Side-chain substitutions in a minibinder against a Bacteroidota putative transcriptional regulator

The site on this putative transcriptional regulator from Bacteroidota is mostly helical, with nonpolar side chains lying among charged and polar ones. A binder must cover the oily patches without stripping water from charges that it leaves unpaired. Ours has 65 residues and meets the site with two helices.

Target sequence: MDIKRVERISKALSDPSRIKILQSVSKKKTCLYCTEIGDIIDLAQPSISHHLKQLVDADLIISEKEGRSVKYRLNNEVIDDYTKFLTDLKV

Starting binder sequence: PEEILKEYAPIYAERAEAILSKKRNGEEPNDERAARKAFGSMYYLAPWMFGKISAEEAVRRINNI

The predicted pose of the binder on its target:
Amino acid sequence: MDIKRVERISKALSDPSRIKILQSVSKKKTCLYCTEIGDIIDLAQPSISHHLKQLVDADLIISEKEGRSVKYRLNNEVIDDYTKFLTDLKV
Amino acid sequence: PEEILKEYAPIYAERAEAILSKKRNGEEPNDERAARKAFGSMYYLAPWMFGKISAEEAVRRINNI
């Protein structure tokens, strides 16, 4: 994992709202729709959409269009790669 | 300053990993501060690890979070 990727992921995760969104997506074993995120996070929809874009841009979640809706799921490969970076720091 | 980073890096890495492993759990009262500090620290530790900034500069930036 290169430095720019580490920086992007770290920056995206340094926001409490984005952590809550990521945790909510993780708890749902399938996918999470933007409207479901609005029920969990007390933010207006434009703010939630902005946070989702930041998470997608950091590759932490994957967006998929389903008709007029967008659903989100974890990108476990990226999360596992970042976790390995953290584990290496613990040595 | 390098000794300080060697002491802090595993602490913040463990906190960051705990937050990610609890990604299904947002119940901690200090999640905002903990997440900001842990992942903000990782943001500045990475350039130090890759030789882009000095340990003194990394400590300064982390303390300014």

All structures and outcomes here are computed rather than measured, so read every effect on binding as a prediction. Each design is compared with its parent sequence, the best one so far, and substitutions are always in the binder.

Design 1 combines L20V and R36Y. L20 in helix 1 rests against target L13 and Y82, while R36 in helix 2 only grazes target S14 and P16. The variant's predicted affinity comes out far behind that of the parent sequence. No reliable bound arrangement emerges. Valine may be too short to fill the leucine's place, but the tyrosine could share the blame.

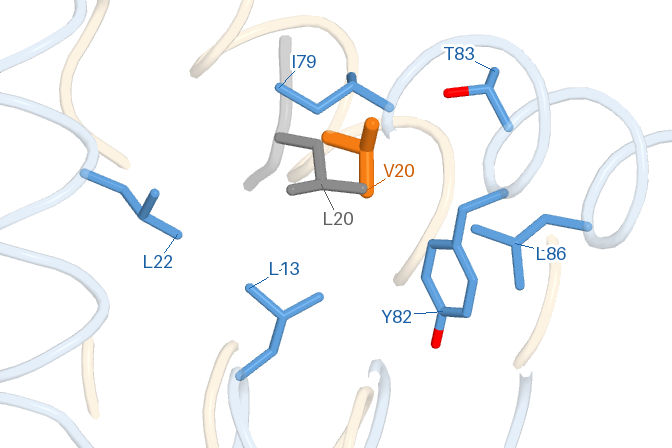
L20V near target L13 and Y82, with the old side chain gray, the new one orange and target residues blue. These views use one predicted model apiece and draw its polar contacts as dashes; some don't hold up in repeat predictions, and the text doesn't count them.

Design 2 makes M42S in helix 2, where methionine lies against target L86 and L89. The substitution is likely to be highly detrimental to binding, and the binder cannot be placed with confidence. As the only change, it points directly to position 42: a small, polar serine probably cannot cover the two leucines.

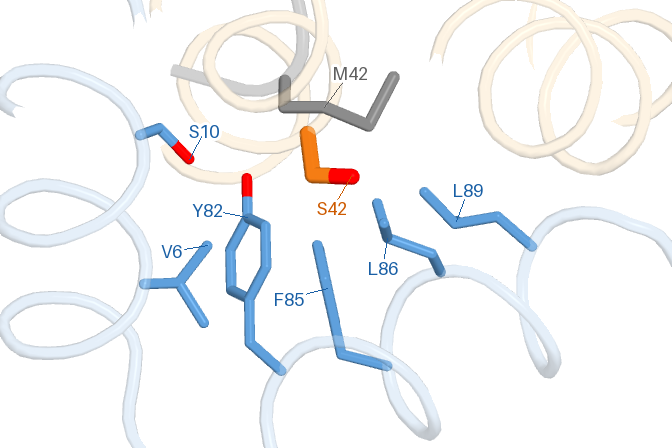
M42S overlaid on the parent's pose, near target F85, L86 and L89.

Design 3 pairs N25L with Y43D. N25 in helix 1 has no lasting target contact, while Y43 in helix 2 leans on target E7 and K11. Predicted affinity sinks far below that of the parent sequence, with no dependable pose. Aspartate removes a broad ring and may repel target E7, a plausible cause even though N25L accompanies it.

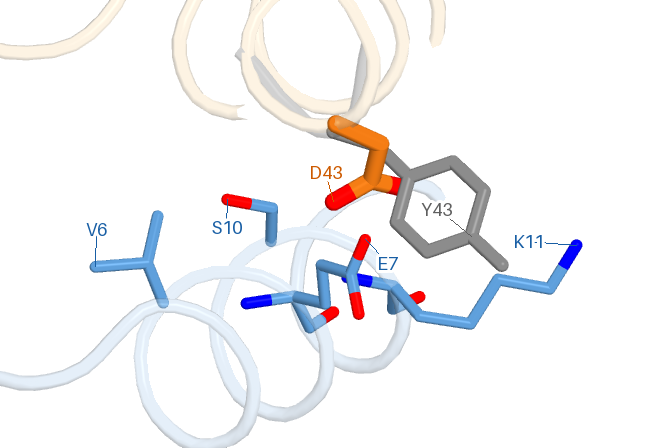
Y43D overlaid on the parent's pose, near target E7, S10 and K11.

Design 4 introduces P47R in helix 2, replacing a proline that touches target I3. In the modelled complex, the variant binds far more favorably and becomes the parent sequence. R47 forms a salt bridge with target E7. Elsewhere, binder K23 and R24 gain hydrogen bonds to target Q23 and S26, respectively. The charge pair may help, but so may simply removing proline, which lacks a backbone amide hydrogen and tends to distort helices.

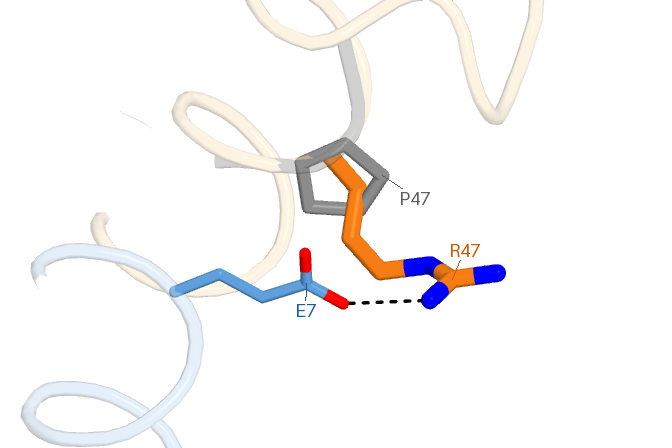
P47R beside target E7, with the earlier binder overlaid on the new pose.

Design 5 changes helix 2 with F39L and A46L. F39 sits among target L13, S14, I19 and Y82, and A46 among target I3, V6 and E7. The prediction is reduced binding. The binder adopts a different pose, with L39 on target L89 and L46 on target Y82 and T83. One reading is that leucine is too bulky for the alanine's space and forces the move.

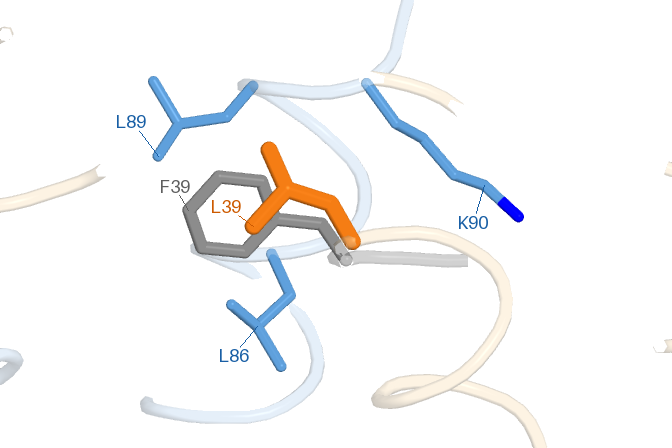
F39L near target L86, L89 and K90, with the earlier binder overlaid on the new pose.

Design 6 carries P10K and A46V. P10 in helix 1 touches target K90, and A46 again faces target I3, V6 and E7. Computed affinity comes out behind the parent sequence. K10 finds no steady partner, V46 exchanges target I3 for F85, and hydrogen bonds to target Q23, S26 and T87 disappear. Branched valine may nudge the helices out of position, although its effect is not isolated.

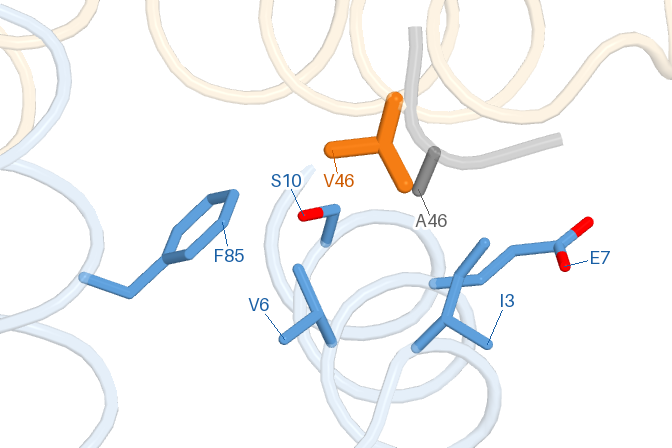
A46V among target I3, V6, E7 and F85.

Design 7 joins E17I and F50G. E17 in helix 1 touches target T83 and L86, hydrogen-bonds to target T87 and pairs with the charge of target K90. F50 in helix 2 lies on target I3 and K4. Together the substitutions are predicted to benefit binding, and both enter the parent sequence. I17 lies against target L86, T87 and K90, while G50 hardly reaches target I3. Isoleucine may suit the leucine and the carbon-rich parts of its polar neighbors, but either substitution could supply the gain.

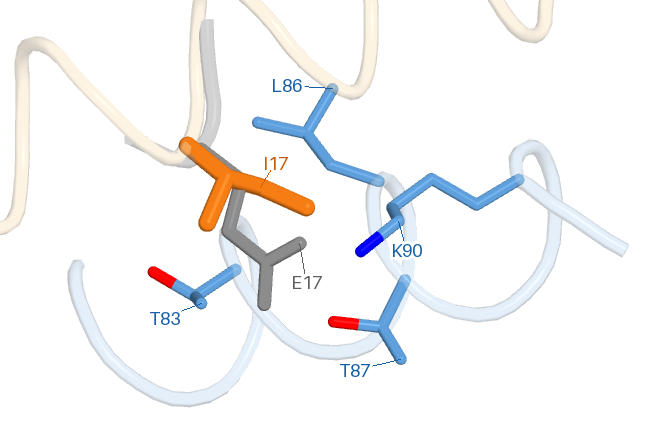
E17I beside target T83, L86, T87 and K90.

Design 8 tests A35F and R47M in helix 2. A35 only brushes target L13 and I19, and R47 holds its salt bridge to target E7. Affinity is expected to fall below that of the parent sequence. F35 reaches target I19, and M47 still touches target E7 without pairing charges. The added bulk, the lost charge or both could be responsible.

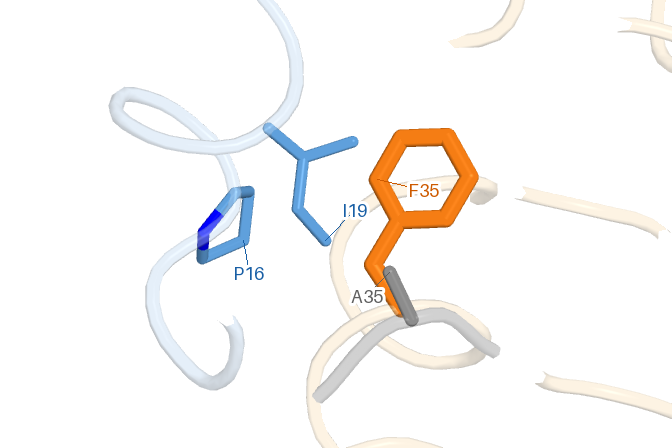
A35F near target P16 and I19.

Design 9 makes P10V and I17E, restoring the starting glutamate. P10 touches target K90, and I17 touches target L86, T87 and K90. The modelled variant binds about as favorably as the parent sequence, which is retained. V10 skims target L89 and K90, while E17 meets target T83 and L86 without its former polar bonds. Isoleucine may therefore be dispensable, unless P10V offsets its loss.

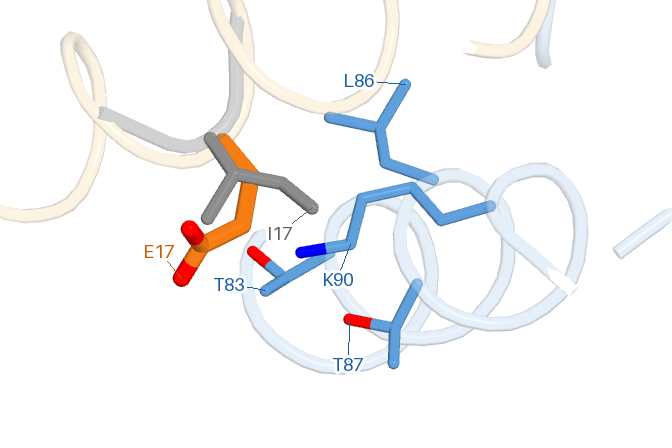
I17E beside target T83, L86, T87 and K90.

Design 10 combines P10K and K22L in helix 1. P10 rests on target K90, and K22 has no consistent partner. The prediction is essentially unchanged binding, and neither substitution is kept. K10 maintains the contact with target K90, and L22 only grazes target Q23. Neither appears to add much useful contact surface.

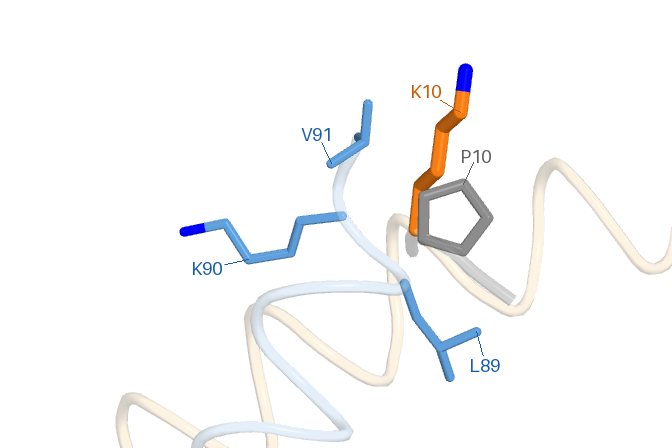
P10K near target L89, K90 and V91.

Design 11 places E32I and F39V in helix 2. E32 touches target P16 and forms a salt bridge with target K20, while F39 spans target L13, S14, I19 and Y82. Predicted affinity comes out far behind the parent sequence. I32 keeps both neighbors but loses the charge pair, and V39 reaches only target S10 and L13. Valine probably leaves a nonpolar patch underfilled, and the missing salt bridge may add to the cost.

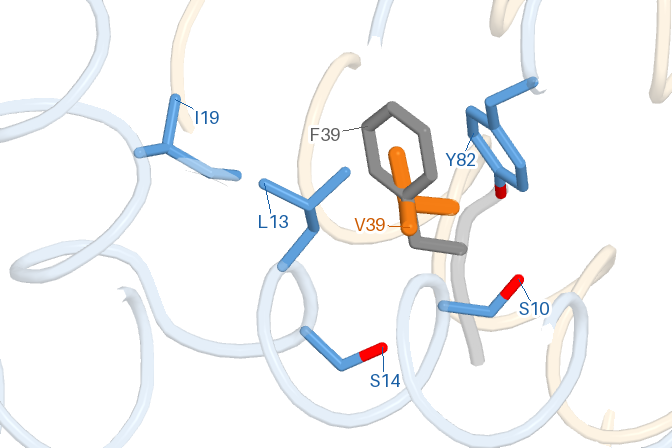
F39V among target S10, L13, I19 and Y82.

Design 12 introduces A13V and N25W in helix 1. A13 nestles against target L86 and L89, whereas N25 has no regular contact. The pair is likely detrimental to binding. V13 now meets target L86 and K90, and W25 reaches target L13, L22 and S26. These contacts do not explain the loss, though crowding by either larger residue is possible. Touching more of the target need not mean fitting it better.

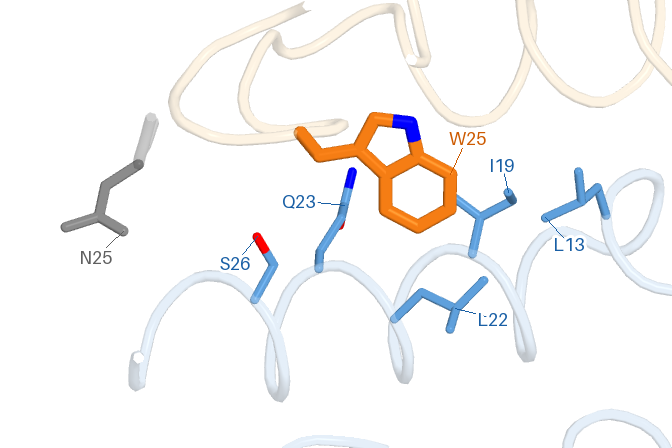
N25W near target L13, L22 and S26, with the earlier binder overlaid on the new pose.

Design 13 pairs E32A with A46V. E32 engages target P16 and K20, and A46 sits against target I3, V6 and E7. Predicted affinity drops below that of the parent sequence. A32 retains only target P16, losing the salt bridge. V46 adds target F85, while binder M49 loses target L89. The lost charge is one candidate cause, and the resemblance to design 6 suggests that valine fits poorly at 46.

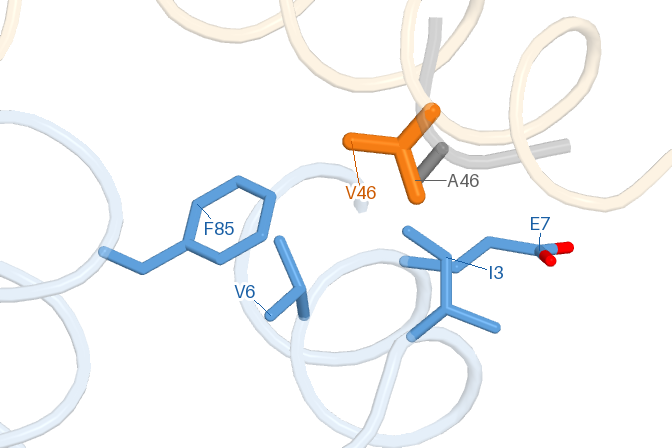
A46V beside target I3, V6, E7 and F85.

Design 14 carries Y43Q and A46R. Y43 covers target E7, S10 and K11, and A46, a helical turn away, meets target I3, V6 and E7. The modelled variant binds less favorably than the parent sequence. Q43 keeps only target E7. R46 hydrogen-bonds to the backbone of target M1 and touches target I3, V6 and F85, but binder E32 loses its salt bridge. The new bond probably cannot repay the loss of the ring and the cost of accommodating arginine.

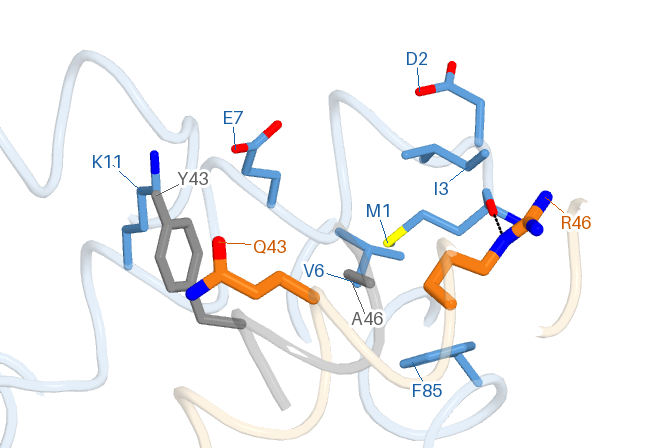
A46R and Y43Q near target M1, I3, V6, E7, K11 and F85.

Design 15 makes P10K and K23L in helix 1. P10 touches target K90, and in the current parent K23 makes only glancing contact with target S26. The prediction is enhanced binding, and both substitutions join the parent sequence. L23 settles against target I19 and L22 and makes a backbone hydrogen bond to target S26, while binder P29 also gains target I19. K10 stays on target K90. Since P10K was part of a neutral pair in design 10, the leucine's nonpolar packing is the likelier cause, though it is not tested alone.

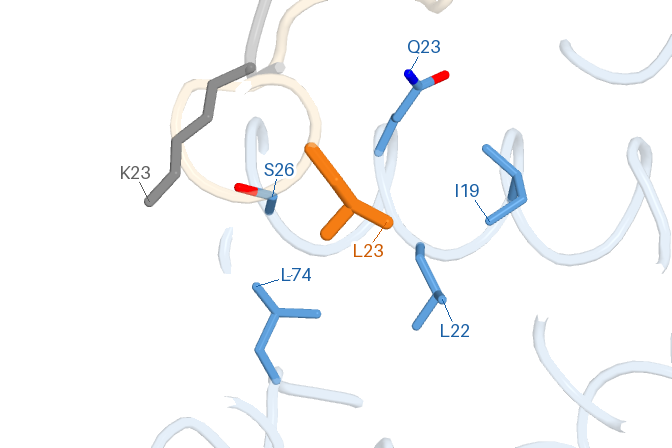
K23L among target I19, L22, Q23 and S26.

Design 16 combines F39L and R47V. F39 contacts target L13, S14, I19 and Y82, and R47 pairs with target E7. Computed affinity comes out about even with the parent sequence, which stays in place. L39 holds target L13 and I19, and V47 touches target E7 without a salt bridge. Neither the ring nor the charge seems essential here. This supports A46L as the trouble in design 5, and proline removal as part of the gain in design 4.

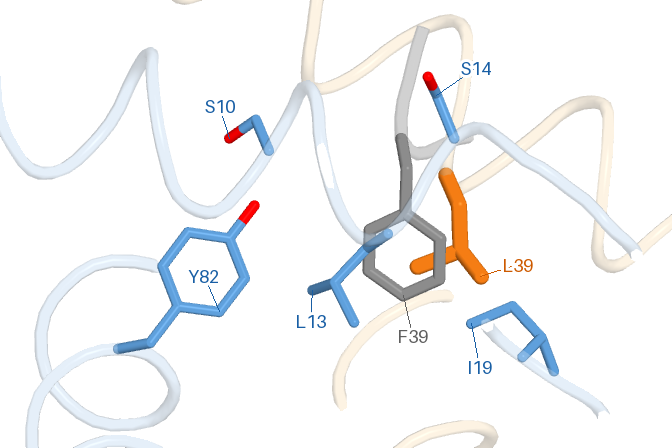
F39L among target L13, S14, I19 and Y82.

The best sequence overall is design 15, which carries P10K, E17I, K23L, P47R and F50G. It is predicted to bind far better than the start, with a confidently modelled interface.

Final binder sequence: PEEILKEYAKIYAERAIAILSKLRNGEEPNDERAARKAFGSMYYLARWMGGKISAEEAVRRINNI

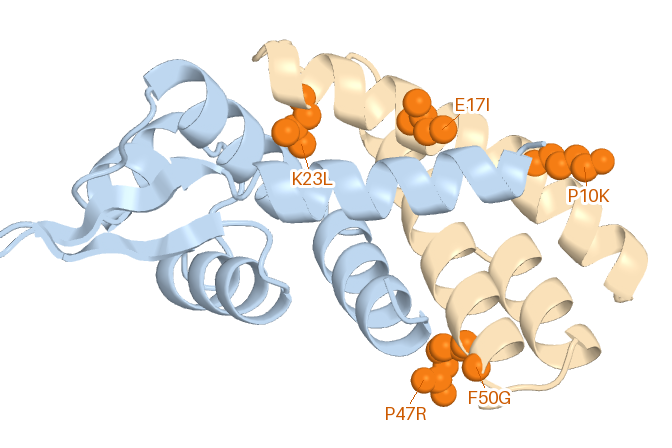
The whole final complex, with the target pale blue, the binder pale orange and side chains that differ from the start as orange spheres.

For this target, the predictions favor a nonpolar center with well-matched side-chain sizes. Binder M42 and a small A13 cover target L86 and L89, while L20 and L23 cover target Y82, I19 and L22. Position 39 suits phenylalanine, or in one setting leucine, against target L13 and I19. Position 43 suits a broad tyrosine over target E7, S10 and K11, and position 46 suits alanine.

Around this center, the models pair binder E32 with target K20, R24 with target D80, and R47 and K52 with target E7. Both designs that remove E32 fare worse, whereas position 47 can do without its charge in at least one combination. Positions 10 and 17 appear tolerant, and position 50 need not be aromatic.

The predictions argue most directly against serine at 42 and proline at 47. With less certainty, because the evidence comes from paired substitutions, they also disfavor valine at 20 or 39, aspartate or glutamine at 43, and added bulk at 46.